A tyrosine on one helix of the target, an alpha/beta-hydrolase from Sistotremastrum, stood out in the binding site, its ring met by an arginine, a leucine and an asparagine of a 94-residue minibinder. The site also took in a second helix, nearby loops, and a strand that paired with the binder's fourth strand.

The target sequence: MHCQWETFVVDPRPVYRYQVMGNRYTPKITRSSSSSRADNRHVSLVFLHAVGMFKESFEPVIEILLKSPLDIQSPSGSPMIVAEAWSTECPNHGQSAVLNADDIRGENGGPCSMNDFADAVYVYLRSNPG

The starting binder: MSEEERRRRRREEYFEFFERARRRLEENGYPVLPKSDLPEEFLRRLARVFPIAISGDGNRVLKVDEDGKVSVVPSEELDEPVFFLLVIEDEDES

Here is the predicted structure of the unmutated complex.
Amino acid sequence: MHCQWETFVVDPRPVYRYQVMGNRYTPKITRSSSSSRADNRHVSLVFLHAVGMFKESFEPVIEILLKSPLDIQSPSGSPMIVAEAWSTECPNHGQSAVLNADDIRGENGGPCSMNDFADAVYVYLRSNPG
Amino acid sequence: MSEEERRRRRREEYFEFFERARRRLEENGYPVLPKSDLPEEFLRRLARVFPIAISGDGNRVLKVDEDGKVSVVPSEELDEPVFFLLVIEDEDES
Repeated sequence: MHCQWETFVVDPRPVYRYQVMGNRYTPKITRSSSSSRADNRHVSLVFLHAVGMFKESFEPVIEILLKSPLDIQSPSGSPMIVAEAWSTECPNHGQSAVLNADDIRGENGGPCSMNDFADAVYVYLRSNPG
Repeated sequence: MSEEERRRRRREEYFEFFERARRRLEENGYPVLPKSDLPEEFLRRLARVFPIAISGDGNRVLKVDEDGKVSVVPSEELDEPVFFLLVIEDEDES
């Protein structure tokens, strides 16, 4: 395992219908000395899984991206540094389906729509769980 | 009705979801970077592992061709899963 990661659960109910799970990935080895400059562009990656998958589906790509700093010049000329990666999970997939089972089956239940997943991503990131 | 048609419809729904998520984030102050703002080597590393959709590029997907070059293809040409990525610039740059 070439990065650190932790699972977070955000409970925004009743403002949002479901609890939202996601994984936060960060580098184990933070950088070369050049990557710490104030003019560096820092980005966060947010991976959205497809149907039938779950929040861990992107770990091979995330590991490759976080394994070493992206010391690559952006079109604007400043280096781009991947500070962290997030992988959010649709409320009715993977571990989230177990977590939200009662809300999925309840009187307000029904299939979790793709609009619900889009809202889950926003709610998750706005909560700044990490 | 057919398996192929069912798969195609699901993918279209995912691109709609992807665009909704991007718009929701941008409207609420999260700068989501388009493909054109990303370094070529960054895109190559992403696409080498699996086909990936970058926000702001419509229904197009990045993949690495047999020459190791990043290419852009319509999602309809792929029979494999497509992975969705939002790249958000952190605000401490300013």

Every structure and every effect on binding described here was computed, and none was measured. Each variant was made from the best design so far and compared with it, and its edits were carried forward only if it came out ahead.

Alanine in place of Phe17, in the binder's first helix, was predicted to improve binding. The phenylalanine had lain against target Leu48, Met114, Phe117 and Ala118, whereas alanine reached only Met114 and Asn115. Elsewhere, binder Phe83 gained contact with target Ala50, and binder Arg20 left target Ala118. The ring may have been too bulky for the helix to settle comfortably, a reminder that more contact need not mean a better fit. The edit was kept.

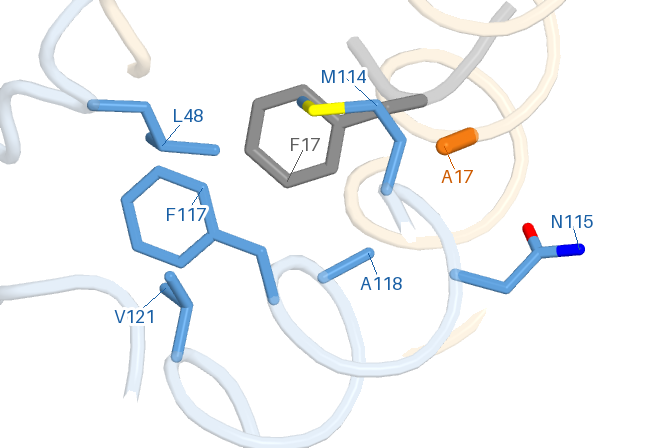
Alanine (orange, new) in place of Phe17 (gray, old), with target residues including Leu48, Met114, Asn115 and Ala118 in blue. Only one of the repeated predictions is pictured each time, with dashes for its possible hydrogen bonds; only those that persist from model to model count as bonds in the text.

Proline in place of Val82 left predicted binding about the same. In the loop before the binder's fourth strand, either residue only grazed target Ala50, so the stiffer proline probably had little to disturb. Valine stayed.

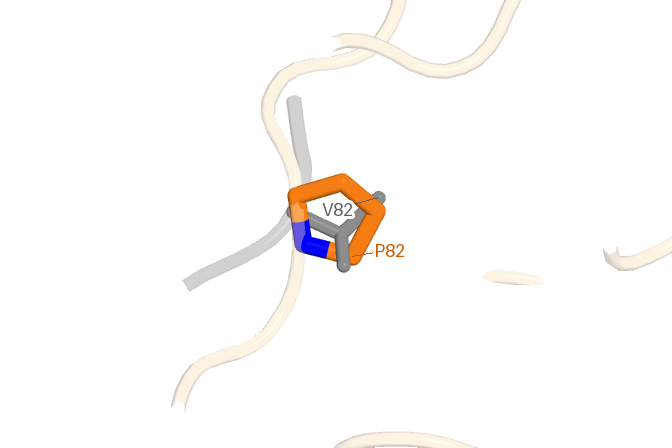
Proline in place of Val82, with no target residue near enough to be drawn.

With alanine in place of Val49, the prediction hardly moved. This binder loop position still touched target Val61, although binder Arg45 slipped off target Ile64. A methyl group seemed sufficient here, but offered no advantage.

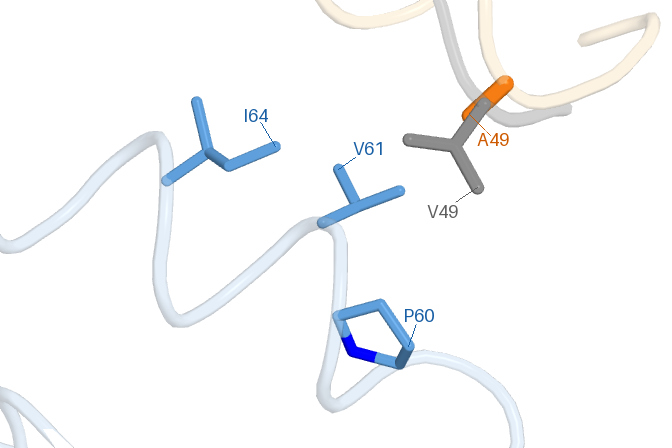
Alanine in place of Val49, beside target Pro60, Val61 and Ile64.

Glutamate in place of Asp37, in a binder loop, came out level in the prediction. Aspartate had only skimmed the target, while the longer glutamate formed a salt bridge with target Arg41. Such pairs often add little where water competes for both charges, which may be why this one earned nothing.

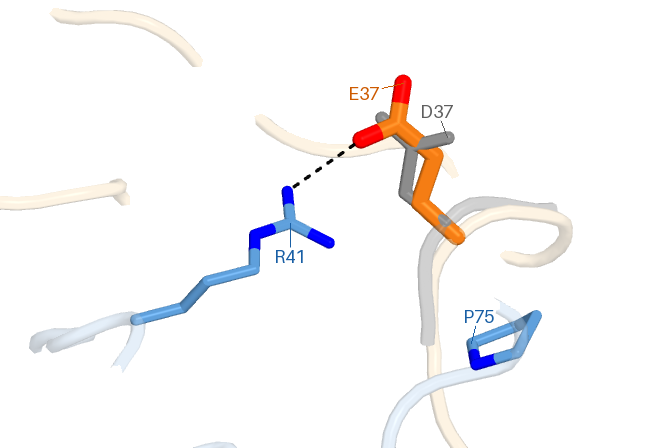
Glutamate in place of Asp37, near target Arg41 and Pro75.

Methionine in place of Ser36, in the same loop, was predicted to impair binding greatly. Serine had just brushed target Pro75, and methionine found no lasting partner. Binder Leu85 lost contact with target Val46, but that had also happened harmlessly with proline at binder position 82. The contacts did not explain the drop, though the loop's shape may have depended on a small polar residue.

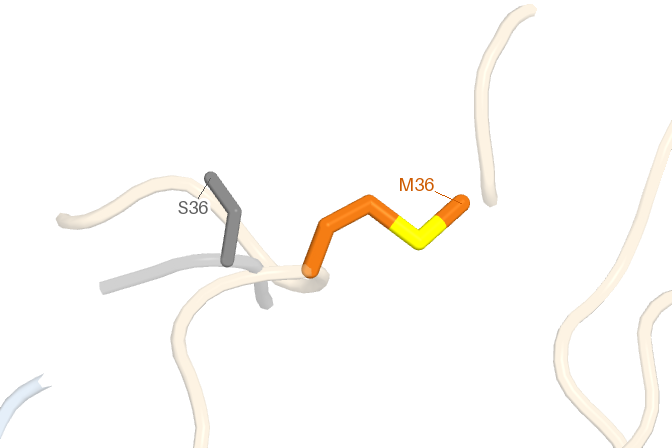
Methionine in place of Ser36, with no target residue close enough to show.

Leucine in place of Glu89, at the end of the binder's fourth strand, made no appreciable difference to predicted binding. The salt bridge to target Arg41 disappeared, leaving only glancing contact with that residue, His42 and Val43. Neither adding nor removing a bridge to this arginine had mattered much.

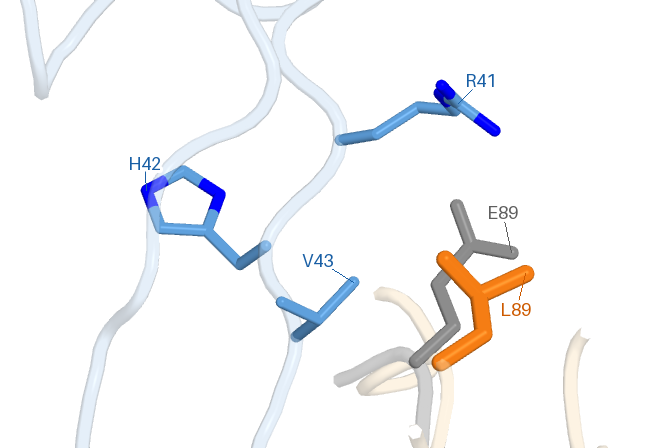
Leucine in place of Glu89, alongside target Arg41, His42 and Val43.

With methionine in place of Leu38, predicted binding was far weaker. This loop leucine had rested on target Met80, but its replacement held no stable contact. Binder Leu46 and Ile52 also came away from target Phe47, and binder Phe83 from target Ala50. Hydrophobicity alone was apparently not enough, and the branched leucine may have braced the loop in a way the flexible methionine could not.

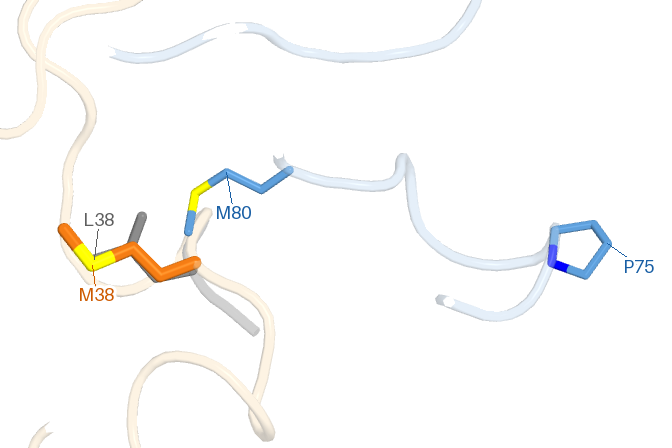
Methionine in place of Leu38, near target Pro75 and Met80.

A variant with phenylalanine in place of Tyr30, methionine in place of Phe42 and asparagine in place of Leu46 came out far behind in the prediction. The loop tyrosine had hydrogen-bonded to the backbone of target Leu125. From the binder's second helix, Phe42 had covered target Leu45, Leu65, Met80 and Val82, while binder Leu46 met target Phe47. The variant could not be placed reliably, so its contacts were unknown. Losing the hydroxyl, removing the ring or putting an amide against a greasy surface could each have contributed.

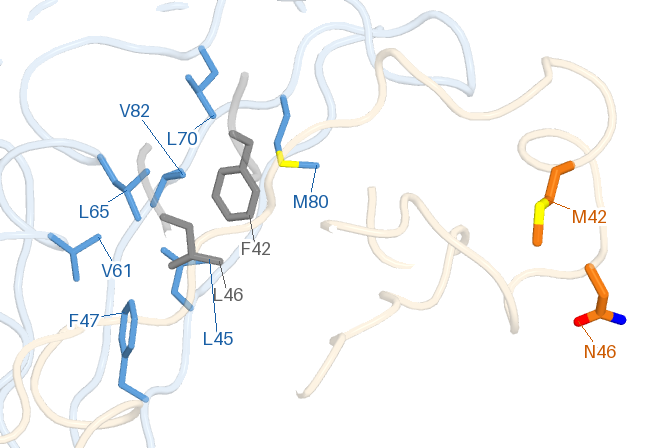
Methionine in place of Phe42 and asparagine in place of Leu46, overlaid on the earlier design's pose near target Leu45, Phe47, Leu65 and Met80.

Valine in place of Pro39 was predicted to impair binding severely. Proline had nestled against target Ile72, Ser74 and Met80, and with valine no trustworthy arrangement of the complex emerged. Because its ring restricts the backbone, proline may have both supplied a nonpolar surface and fixed the turn into the binder's second helix.

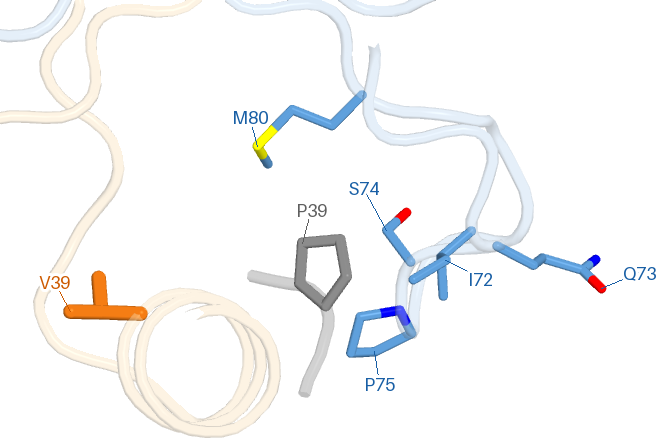
Valine in place of Pro39, overlaid on the earlier design's pose beside target Ile72, Ser74 and Met80.

Glutamate in place of Asp90, just past the binder's fourth strand, left the prediction essentially unchanged. Both residues made a backbone hydrogen bond with target His42, lay against His42 and Val43, and hydrogen-bonded to Ser44. The longer side chain also approached the like charge of target Glu84, at no evident net cost.

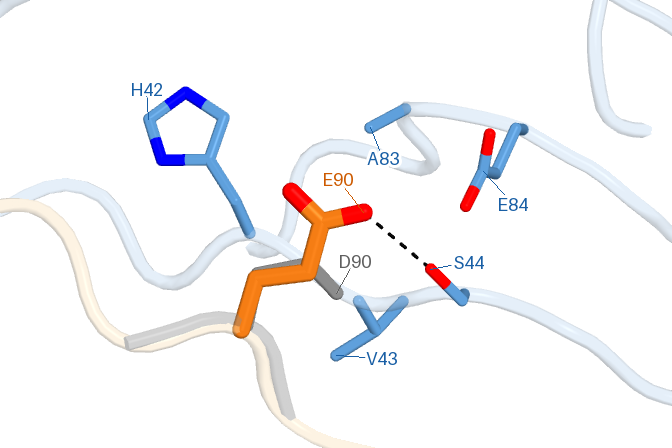
Glutamate in place of Asp90, with target His42, Val43, Ser44 and Glu84.

Methionine in place of Ile52, in the binder's first strand, gave weaker predicted binding. Isoleucine had touched target Phe47, whereas methionine settled on nothing. Among other shifts, binder Phe83 lost target Met53. A side chain branched near the backbone suits a strand, and probably offered the aromatic ring a firmer surface.

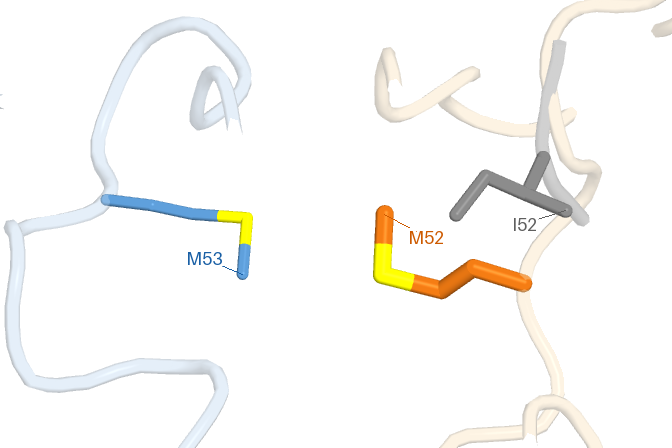
Methionine in place of Ile52 near target Met53, with the old binder overlaid on the new pose.

Lysine in place of Arg45, in the binder's second helix, was neutral in the prediction. Arginine had leaned on target Ile64 and Leu65, and lysine reached these and Leu70. Both have a hydrocarbon stem with a charged tip, so they presumably served this nonpolar patch similarly. The best design so far still carried only the Ala17 edit.

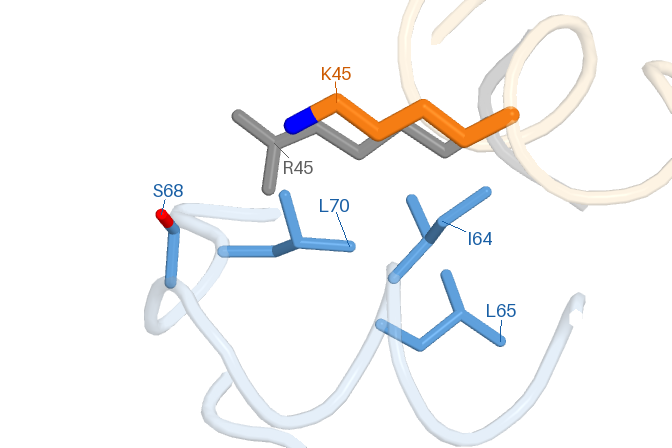
Lysine in place of Arg45, by target Ile64, Leu65 and Leu70.

Together, glutamate in place of Tyr14, tyrosine in place of Phe50 and leucine in place of Asp90 came out ahead in the prediction. In the binder's first helix, Tyr14 had contacted target Val51 and Met114, while glutamate touched Ala50 and Val51 and hydrogen-bonded to the latter's backbone. The new loop tyrosine kept target Val61 but lost Phe58. Binder Leu90 preserved the backbone bond to target His42 and traded the hydrogen bond with Ser44 for packing against it. Binder Arg10 also reached target Val51, and binder Arg20 regained target Ala118. The new hydrogen bond or the added nonpolar surface might have helped, but no edit could be credited alone. All three were carried forward.

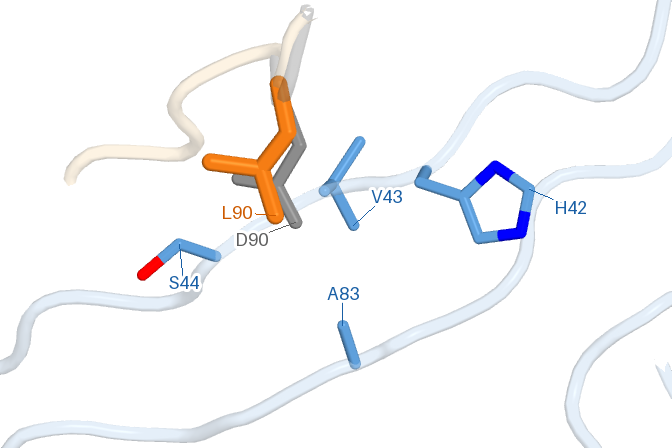
Leucine in place of Asp90, with target His42, Val43, Ser44 and Ala83.

Tyrosine in place of Phe84 had no clear effect on predicted binding. Either residue in the binder's fourth strand lay against target Leu48 and shared a backbone hydrogen bond with it. Strand pairing uses main-chain atoms, and the added hydroxyl found no target partner, which plausibly explained the tie.

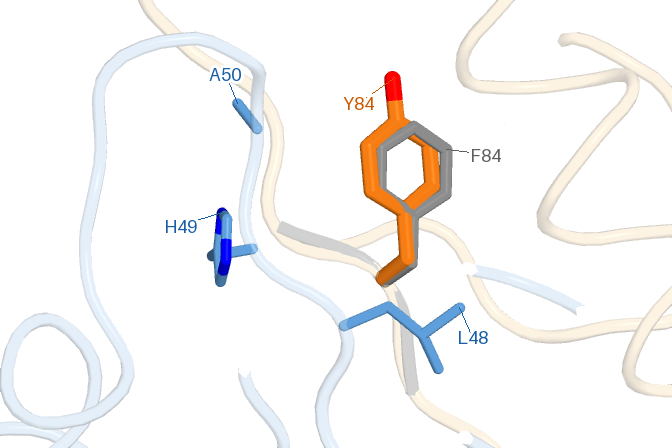
Tyrosine in place of Phe84, next to target Leu48, His49 and Ala50.

With lysine in place of Leu25, alanine in place of Pro81 and tyrosine in place of Phe83, predicted binding was much weaker. The leucine, in the binder's first helix, had sat against target Tyr122 and Leu125. The loop proline had touched target Met53, and the strand phenylalanine Met53, Ser57 and Phe58. The modelled complex was too uncertain to yield new contacts. A charge or a hydroxyl in these largely nonpolar surroundings could have been costly, though the edits' effects could not be separated.

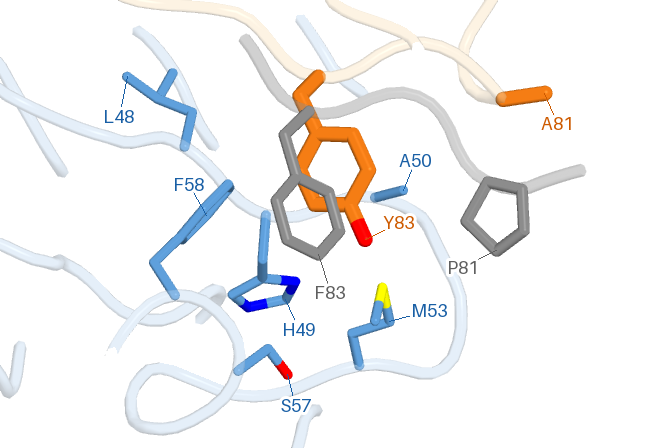
Tyrosine in place of Phe83 and alanine in place of Pro81, near target Ala50, Met53, Ser57 and Phe58.

Alanine in place of Arg24, in the binder's first helix, finished about even in the prediction. It gave up a salt bridge to target Asp119 but still touched Tyr122. That bridge seemed dispensable, perhaps because binder Arg20 could pair with the same aspartate.

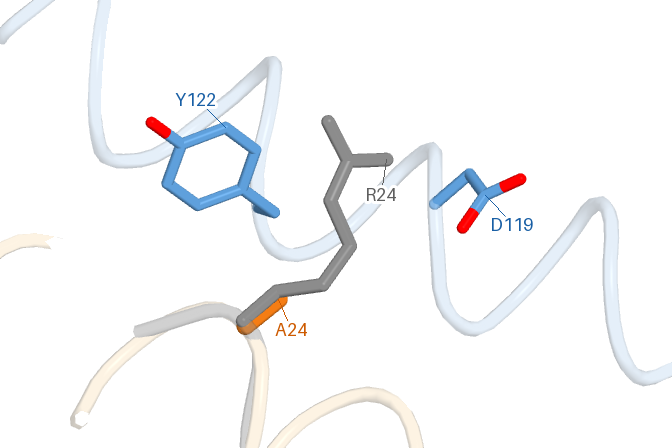
Alanine in place of Arg24, facing target Asp119 and Tyr122.

Histidine in place of Leu25 came out far behind in the prediction. It retained target Leu125 but lost Tyr122. Farther away, binder Glu14 lost its hydrogen bond to target Val51, and binder Tyr50 gained one to the backbone of target Ser57. A flat, polar ring probably fitted poorly where leucine had been, a reading consistent with the earlier variant containing lysine here.

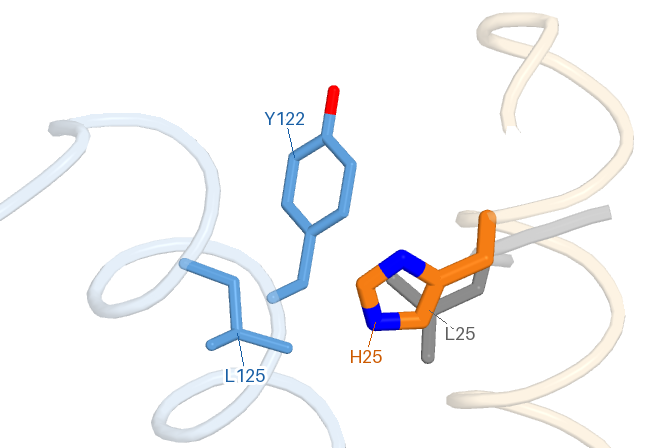
Histidine in place of Leu25, beside target Tyr122 and Leu125.

Combining glycine in place of Asn28, aspartate in place of Phe42 and glycine in place of Arg45 was predicted to impair binding. Binder position 28 lost its hydrogen bond and most of its contact with target Tyr122. The phenylalanine had spanned target Leu45, Leu65, Leu70 and Met80, whereas aspartate scarcely reached Asp71, and binder position 45 let go of target Leu70. Binder Tyr30 gained hydrogen bonds to the target backbone at Leu125 and Arg126. Lost nonpolar cover and glycine's tendency to loosen helices were both plausible causes, with no single edit isolated.

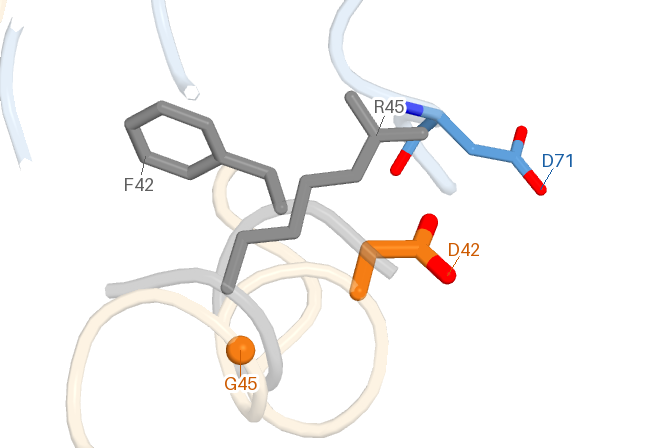
Aspartate in place of Phe42 and glycine in place of Arg45 near target Asp71, with the old binder overlaid on the new pose.

With isoleucine in place of Arg45, predicted binding was stronger. In the best design so far, arginine had touched target Leu70, while isoleucine sat on Ile64 and Leu65. Binder Tyr50 gained target Met53 and Phe58, and binder Ile52 also reached that phenylalanine, although binder Glu14 lost its hydrogen bond to target Val51. Lysine had reached the same patch without benefit, so the gain probably came from meeting it with a compact, uncharged side chain. The edit was kept.

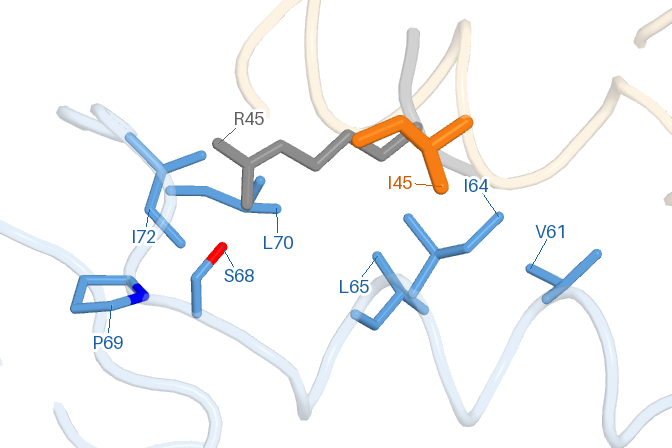
Isoleucine in place of Arg45, among target Val61, Ile64, Leu65 and Leu70.

That variant was the best design overall: MSEEERRRRRREEEFEAFERARRRLEENGYPVLPKSDLPEEFLRILARVYPIAISGDGNRVLKVDEDGKVSVVPSEELDEPVFFLLVIELEDES

It carried alanine in place of Phe17, glutamate in place of Tyr14, tyrosine in place of Phe50, leucine in place of Asp90 and isoleucine in place of Arg45. Its predicted binding was far stronger than the starting binder's, and its interface was modelled with confidence.

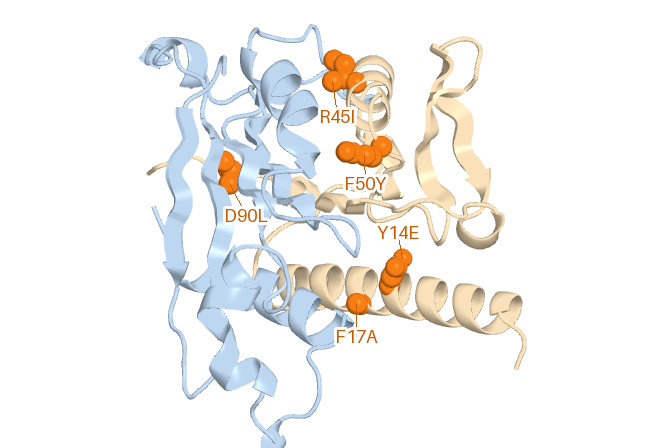
The whole final complex, with the target pale blue, the binder pale orange and the side chains that differ from the start as orange spheres.

The predictions favored a binder that paired its backbone at positions 84, 86, 88 and 90 with target Leu48, Val46, Ser44 and His42, and surrounded that strand with well-fitted nonpolar side chains. Single edits supported leucine at binder position 25 against target Tyr122 and Leu125, leucine and proline at binder positions 38 and 39 against target Met80, and isoleucine at binder position 52 against target Phe47. They also favored a small residue at binder position 17, by target Met114, and a branched hydrophobic one at binder position 45, on target Ile64 and Leu65. Support for binder Phe42, Leu46 and Phe83, and for the new Glu14, Tyr50 and Leu90, came only from combined edits and was less certain.

The predictions were largely indifferent to the salt bridges added or removed at target Arg41 and Asp119. They went against histidine at binder position 25, combinations that put polar groups at binder positions 42, 46 or 83, the loss of binder Pro39, and methionine in place of Ser36, Leu38 or Ile52. On this target's nonpolar patches, a side chain's shape appeared to count as much as its hydrophobicity.